# Editing a nanobody against a DUF952 domain-containing protein

The target, a DUF952 domain-containing protein from an Acidimicrobiales bacterium: MLLHIISKSDLERAKASGEIAPPSLESEGFVHCSYPDQLLIPANQRFHGRSDLVALVLNPAAIAQPLVVEDSYGSGTSFPHVYGPIPMDAIDRVIDFQPEPDGSFVLPPALRDSSHPDPESS

The starting nanobody, numbered sequentially along its chain: EVQLVESGGGQVETGGSLRLSCQASGSISGILPMAWFRQRPGKEREFVATIRMNDGSTTYGSSVKGRFTISRDNAKSTVYLQMNSLKPEDTAVYYCYAKKSGHNSWGQGTQVTVSS

Backbone model:
């Protein structure tokens, strides 16, 4: 399950243009994505306190751009990066993504029901 | 399975040009993006250019935009990287990339060295 955090207003802009093309494409060259077990890292680092967000569930097979799992900051954690705009038809689901009262995020229940295998969970 | 073979690397002086080739073979039906990445000495791998094999649309990394051109020959299942106005900073191993549905494939890389 491939995920992307985006504001509701940027999602409306993407609906009008036909593609998801966030500012990171210009500044970093790729779209930031994550898997469910790492979603809260960017959520709490980059989006703390934001109440205007959704999480997009993306179909990787519908993404006709390079999709590369890499560790851009040497943090010890690799994240999926998409090198180009993501077409709107790659969106499988839109999940409301609200912070807790203290501004931090927890994994939404809708993302806990994925049957994602996790060989490192123990 | 998809095999990617790069060629065309070598040594060139600053301001020179090189053309890299990457030919895909094996189970190549359904490859859509092909791309070039590079790894400079002591640096993380970075994106260079990509092309969609069905419509030819392209995207470039900011450090190479205007100097490098990616192109395709679908009949040969091949992509090219024309590198013009080369700088010492372009010295790297250049890797070919292809994506087919849930599968990424990488080439072994070709060395490009730009001397002063």
């Amino acid at each position: 399950m491939l995920l992307h955090i985006i504001s509701k207003s940027d999602l409306e802009r993407a609906k009008a243009s036909g593609e998801i093309a966030p500012p990171s494409l210009e500044s970093e060259g790729f779209v930031h994505c994550s898997y469910p077990d790492q979603l809260l890292i960017p959520a709490n680092q980059r989006f703390h306190g934001r109440s205007d967000l959704v999480a997009l569930v993306l179909n990787p097979a519908a993404i006709a751009q390079p999709l590369v799992v890499e560790d851009s900051y040497g943090s010890g954690t690799s994240f999926p990066h998409v090198y180009g705009p993501i077409p709107m038809d790659a969106i499988d689901r839109v999940i409301d993504f609200q912070p807790e009262p203290d501004g931090s995020f927890v994994l939404p229940p809708a993302l806990r029901d994925s049957s994602h295998p996790d060989p490192e969970s123990s | 399975e998809v095999q990617l073979v790069e060629s065309g690397g070598g040594q060139v002086e600053t301001g020179g040009s090189l053309r890299l080739s990457c030919q895909a073979s094996g189970s190549i039906s359904g490859i859509l993006p092909m791309a070039w990445f590079r790894q400079r000495p002591g640096k993380e791998r970075e994106f260079v250019a990509t092309i969609r094999m069905n419509d030819g649309s392209t995207t470039y990394g900011s450090s190479v935009k205007g100097r490098f051109t990616i192109s395709r020959d679908n009949a040969k299942s091949t992509v090219y990287l024309q590198m013009n106005s080369l700088k010492p900073e372009d010295t790297a191993v250049y890797y070919c990339y292809a994506k087919k549905s849930g599968h990424n494939s990488w080439g072994q890389g070709t060395q490009v060295t730009v001397s002063s």

All structures and changes in binding described here were computed, not measured.

## Design 1: Thr50 to Ile, Tyr97 to Met, Asn104 to Ser

In the starting nanobody, the initial reference, Thr50 of CDR2 lay against target Pro66. In CDR3, Tyr97 rested on target Pro66 and Val68, and both it and Asn104 hydrogen-bonded to the target's Leu67 backbone. The modelled interface deteriorated sharply, and the nanobody could not be placed reliably. Disturbing both bonds to Leu67 may have been costly, though the edits could not be separated.

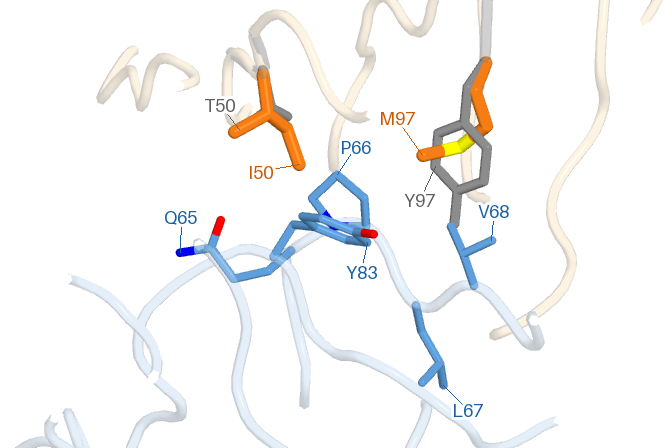
Tyr97 to Met and Thr50 to Ile, overlaid on the reference pose near target Pro66, Leu67 and Val68, with old side chains gray, new ones orange and target residues blue. Each close-up shows one of several predicted models, with close polar atoms joined by dashes; only those that persist from model to model count as bonds in the text.

## Design 2: Arg52 to Ser, Thr59 to Trp, Gly102 to Tyr

Arg52 of CDR2 leaned on target Ala64, while Thr59 of CDR2 and Gly102 of CDR3 had no lasting contacts. The modelled interface improved greatly, making this the reference. Ser52 only grazed Ala64, but Trp59 covered target Leu25, Gly84 and Pro85, and Tyr102 reached target Pro60. Aromatic faces suit proline rings and exposed backbone, so the gain plausibly came from burying more surface.

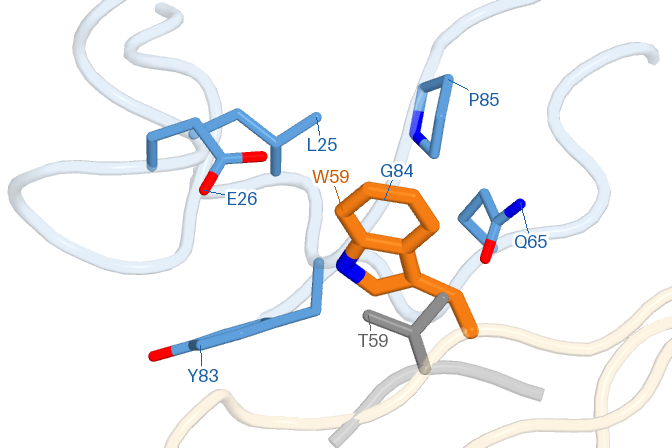
Thr59 to Trp beside target Leu25, Gly84 and Pro85.

## Design 3: Leu32 to Ile, Thr50 to Leu

Leu32 of CDR1 touched target Ala64, and Thr50 touched target Pro66. With both replaced, the modelled interface deteriorated badly, leaving no dependable pose. As in design 1, a larger hydrocarbon at position 50 may have crowded Pro66, but neither design changed that position alone.

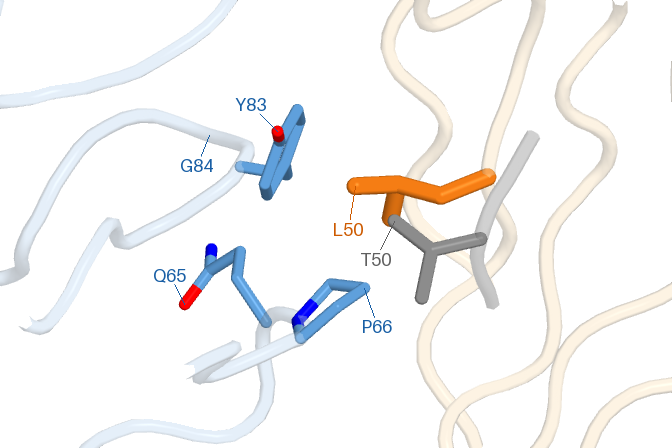
Thr50 to Leu near target Gln65, Pro66 and Tyr83.

## Design 4: Trp59 to Thr

This edit restored the original CDR2 residue where Trp59 lay over target Leu25, Gly84 and Pro85. The modelled interface deteriorated. Thr59 kept no persistent contact, presumably being too short to reach the patch. This isolated a contribution from the tryptophan, without showing that it explained the whole gain in design 2.

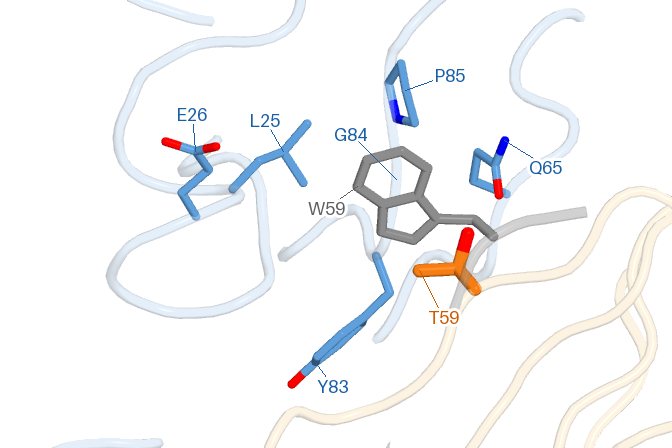
Trp59 to Thr beside target Leu25, Gly84 and Pro85.

## Design 5: Tyr97 to Arg, Tyr102 to Phe

Both tyrosines belonged to CDR3: Tyr97 engaged target Pro66, Val68 and the Leu67 backbone, and Tyr102 met target Pro60. A steep deterioration of the modelled interface followed, with no trustworthy placement. Phenylalanine preserved the ring at 102, so the likelier cause was arginine bringing a charge to the nonpolar surface facing position 97.

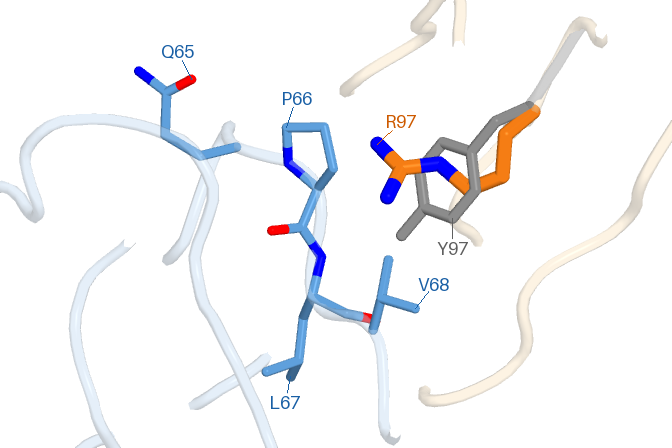
Tyr97 to Arg, overlaid on the reference pose near target Pro66, Leu67 and Val68.

## Design 6: Tyr97 to Trp, Tyr102 to Asn

Here Tyr97, by target Pro66, Leu67 and Val68, stayed aromatic, while Tyr102, on target Pro60, became small and polar. The modelled interface again deteriorated severely, and the pose was uncertain. Tryptophan is wider than tyrosine and lacks its hydroxyl, while asparagine offers a proline little nonpolar surface. Either could have been responsible.

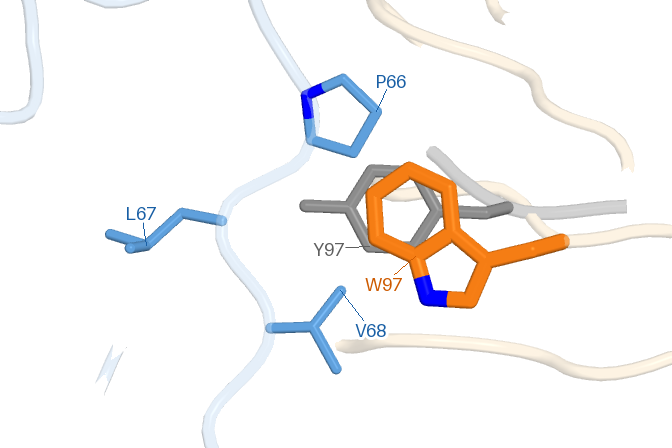
Tyr97 to Trp beside target Pro66, Leu67 and Val68.

## Design 7: Leu32 to Ile, Pro33 to Thr

In CDR1, Leu32 contacted target Ala64, and Pro33 lay along target Ala64, Gln65 and Pro66. The modelled interface improved, and both edits entered the reference.

Thr33 kept those contacts and added a hydrogen bond to the Ala64 backbone. Ile32 brushed target Pro60, Ala61, Ile63 and Ala64, and the unedited Ser101 of CDR3 now met Ala61. Removing proline frees a backbone NH and relaxes the chain, which may have let the loops settle. Ile32 was evidently acceptable here, adding to the suspicion on Leu50 in design 3.

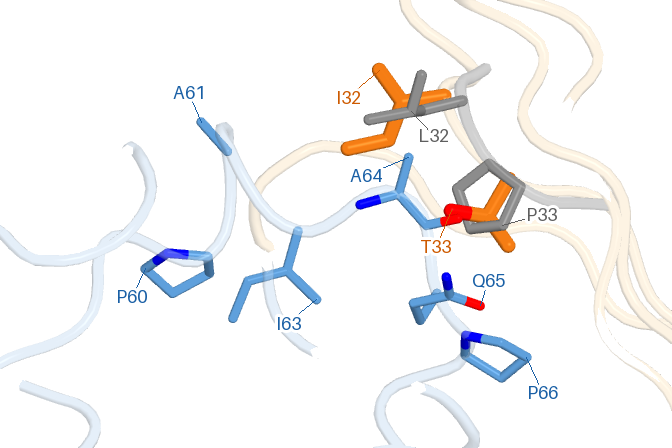
Pro33 to Thr and Leu32 to Ile near target Pro60, Ala61, Ala64 and Pro66.

## Design 8: Thr50 to Ser, Ser52 to Tyr, Lys99 to Tyr

Thr50 sat on target Pro66, and Ser52 skimmed target Ala64. Lys99 of CDR3 hydrogen-bonded to the backbone of target Pro60 and Ile63 while lying against target Leu67. The modelled interface deteriorated drastically, and no convincing pose emerged. A rigid tyrosine probably could not reproduce the lysine's bonds, although the two CDR2 edits may also have mattered.

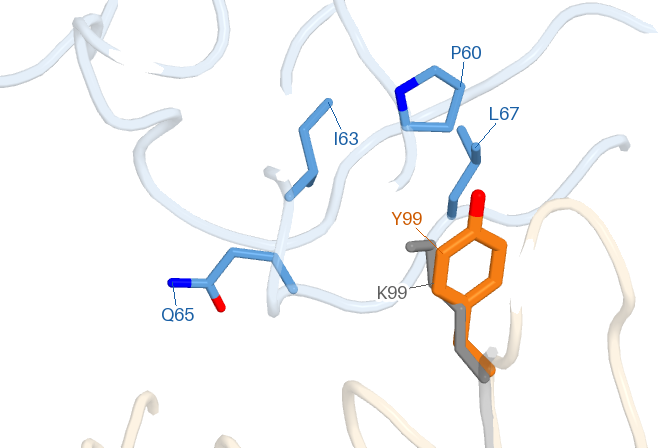
Lys99 to Tyr, overlaid on the reference pose near target Pro60, Ile63 and Leu67.

## Design 9: Trp59 to Leu, Lys99 to Tyr

These edits replaced the indole over target Leu25, Gly84 and Pro85 and the lysine bonded to target Pro60 and Ile63. The result was a large deterioration of the modelled interface, without a reliable pose. Losing Trp59 alone had cost less in design 4, albeit with threonine as the replacement, so Tyr99, shared with design 8, was the stronger suspect.

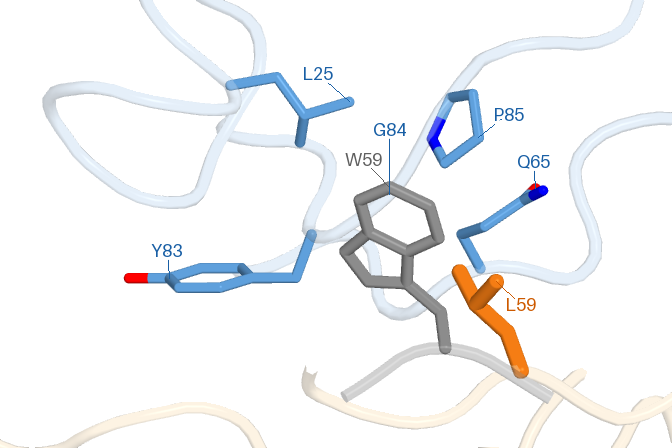
Trp59 to Leu beside target Leu25, Gly84 and Pro85.

## Design 10: Ile32 to Leu, Tyr102 to Ser

Ile32 lightly touched target Pro60, Ala61, Ile63 and Ala64, and Tyr102 rested on Pro60. The modelled interface deteriorated substantially. Leu32 sat against Ala61 and Ala64, whereas Ser102 made no stable contact. Since leucine still packed well, the missing ring on Pro60 seemed the better explanation.

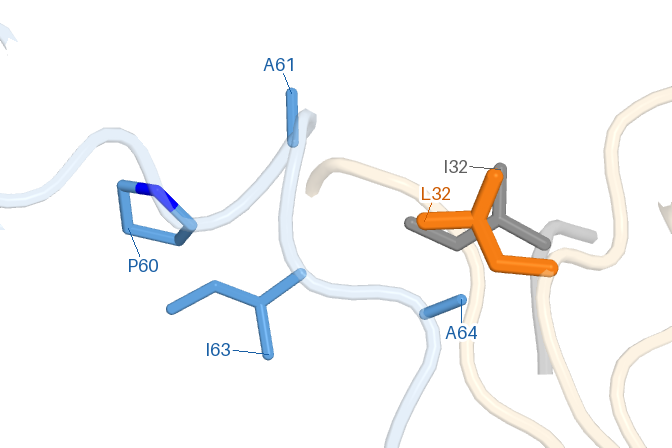
Ile32 to Leu beside target Pro60, Ala61, Ile63 and Ala64.

## Design 11: Ile32 to Thr, Ser101 to Thr, Tyr102 to Ser

All three binder positions faced one short target stretch: Ile32 brushed residues from Pro60 to Ala64, Ser101 met Ala61, and Tyr102 met Pro60. The modelled interface deteriorated heavily. Thr32 just reached Ala64, Thr101 grazed Pro60 and Ala61, and Ser102 again found no steady partner. Sharing this loss with design 10 pointed toward the tyrosine's importance, though neither design isolated it.

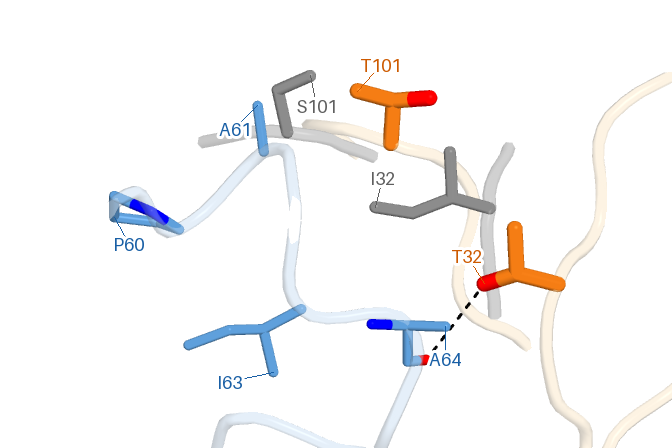
Ile32 to Thr and Ser101 to Thr near target Pro60, Ala61 and Ala64.

## Design 12: Tyr97 to Asp

In the current reference, Tyr97 lay on target Pro66 and hydrogen-bonded to the target's Leu67 backbone. This single edit made the modelled interface deteriorate sharply, and the nanobody lost its defined placement. Aspartate is short and costly to strip of water, so it probably could neither cover the proline nor reach the backbone. The earlier replacements at 97 were also consistent with a need for tyrosine's ring and hydroxyl together.

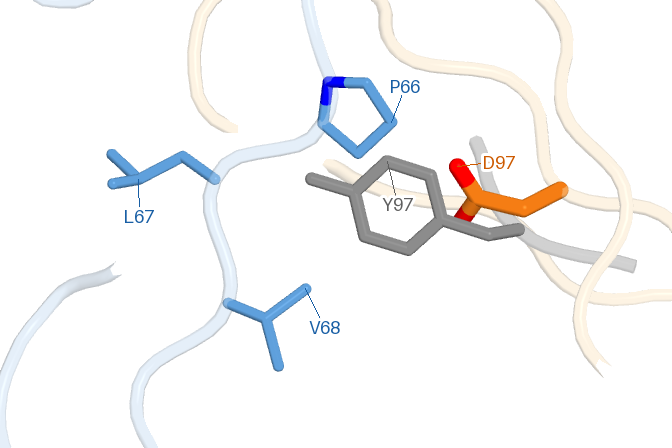
Tyr97 to Asp beside target Pro66, Leu67 and Val68.

## Design 13: Lys99 to Gln

Lys99 bridged the backbone of target Pro60 and Ile63 and lay alongside target Leu67. Glutamine can also donate hydrogen bonds, but is shorter and neutral. The modelled interface deteriorated severely, with no credible pose. The site probably needed lysine's reach and its compact, charged tip, which can serve several backbone carbonyls at once.

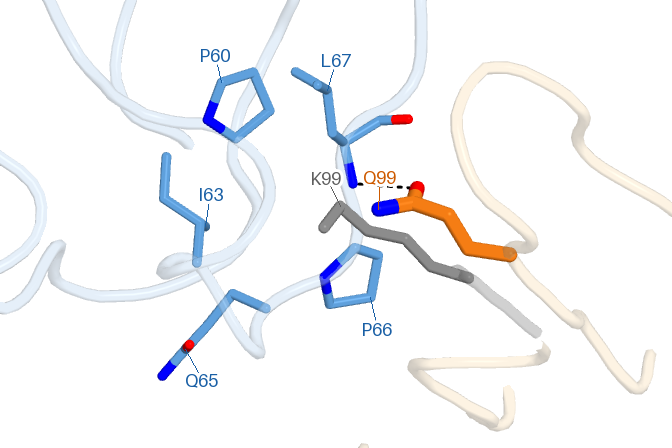
Lys99 to Gln beside target Pro60, Ile63 and Leu67.

## Design 14: Thr50 to Gln, Lys99 to Arg

Thr50, against target Pro66, was lengthened, while Lys99, bonded to target Pro60 and Ile63, was exchanged for another positive residue. Once more the modelled interface deteriorated greatly and the placement was unreliable. Arginine's broad, flat tip may not have fitted where an ammonium group did, but Gln50 could equally have disrupted the packing on Pro66.

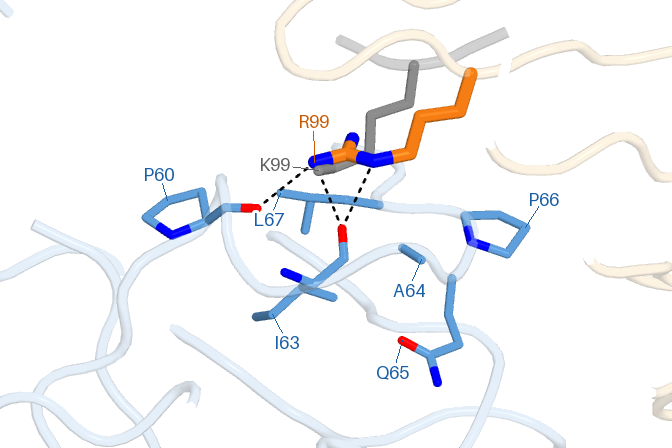
Lys99 to Arg beside target Pro60, Ile63 and Leu67.

## Design 15: Thr33 to Asn, Tyr97 to Asn

Thr33 ran along target Ala64 to Pro66 and hydrogen-bonded to the Ala64 backbone, while Tyr97 engaged target Pro66 and Leu67. The pair brought a major deterioration of the modelled interface, and no pose could be trusted. Asparagine at 97 resembled the aspartate of design 12 in size, so losing the tyrosine could have sufficed, leaving Asn33's effect unknown.

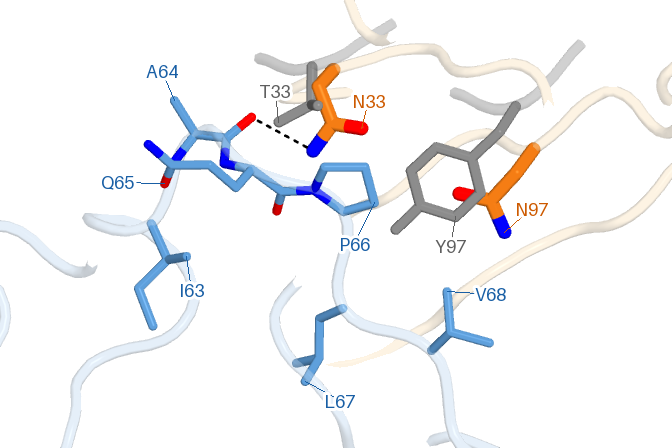
Thr33 to Asn and Tyr97 to Asn near target Ala64, Pro66 and Leu67.

## Design 16: Thr33 to Gly

This edit removed the side chain of CDR1's Thr33, which contacted target Ala64, Gln65 and Pro66 and hydrogen-bonded to the Ala64 backbone. The modelled interface improved, and the design became the reference.

Gly33 made only a glancing contact with Ala64, but Ile32 now packed properly against it, and framework Phe47 gained target Pro66. The hydrogen bond was therefore dispensable. Extra room or flexibility may have let neighbouring residues seat better, which would also fit the earlier gain on replacing proline.

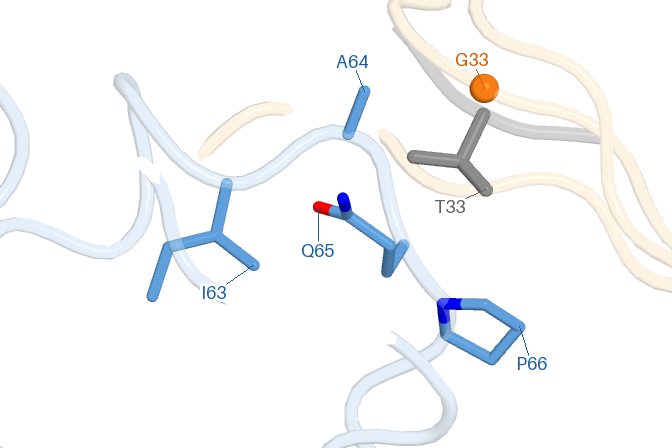
Thr33 to Gly beside target Ala64, Gln65 and Pro66.

## The resulting nanobody

Design 16 was the best overall, with a confidently modelled interface greatly improved over the start. It carried Leu32 to Ile, Pro33 to Gly, Arg52 to Ser, Thr59 to Trp and Gly102 to Tyr.

Its sequence: EVQLVESGGGQVETGGSLRLSCQASGSISGIIGMAWFRQRPGKEREFVATISMNDGSTWYGSSVKGRFTISRDNAKSTVYLQMNSLKPEDTAVYYCYAKKSYHNSWGQGTQVTVSS

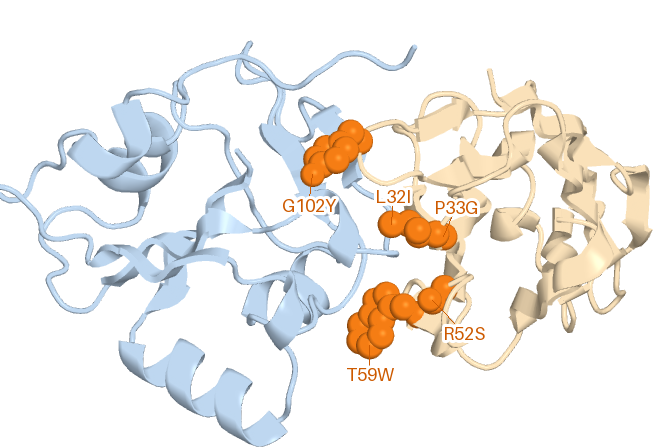
The whole final complex, with the target pale blue, the binder pale orange and side chains differing from the start as orange spheres.

## What this target wants from a binder

The predictions favored hydrogen bonds to exposed target backbone, surrounded by aromatic packing. At the centre, they favored the binder's Tyr97 against target Pro66 and Leu67, and Lys99 bonded to target Pro60 and Ile63. The binder's Asn104 also bonded to Leu67 and Thr50 touched Pro66, though neither was edited alone.

At the edges, they favored tryptophan at binder position 59 over target Leu25, Gly84 and Pro85 and, less certainly, tyrosine at 102 on target Pro60. In CDR1, glycine at 33 was preferred, beside a hydrophobic residue at 32 on target Ala64. Framework Phe37, Phe47 and Trp106 together covered target Pro66, Val68 and Tyr83, and Arg45 formed a salt bridge with target Glu70, but these were never varied.

The predictions disfavored shrinking the aromatics at 59 and 102, and every design that replaced Thr50, Tyr97 or Lys99, even with a chemically similar residue.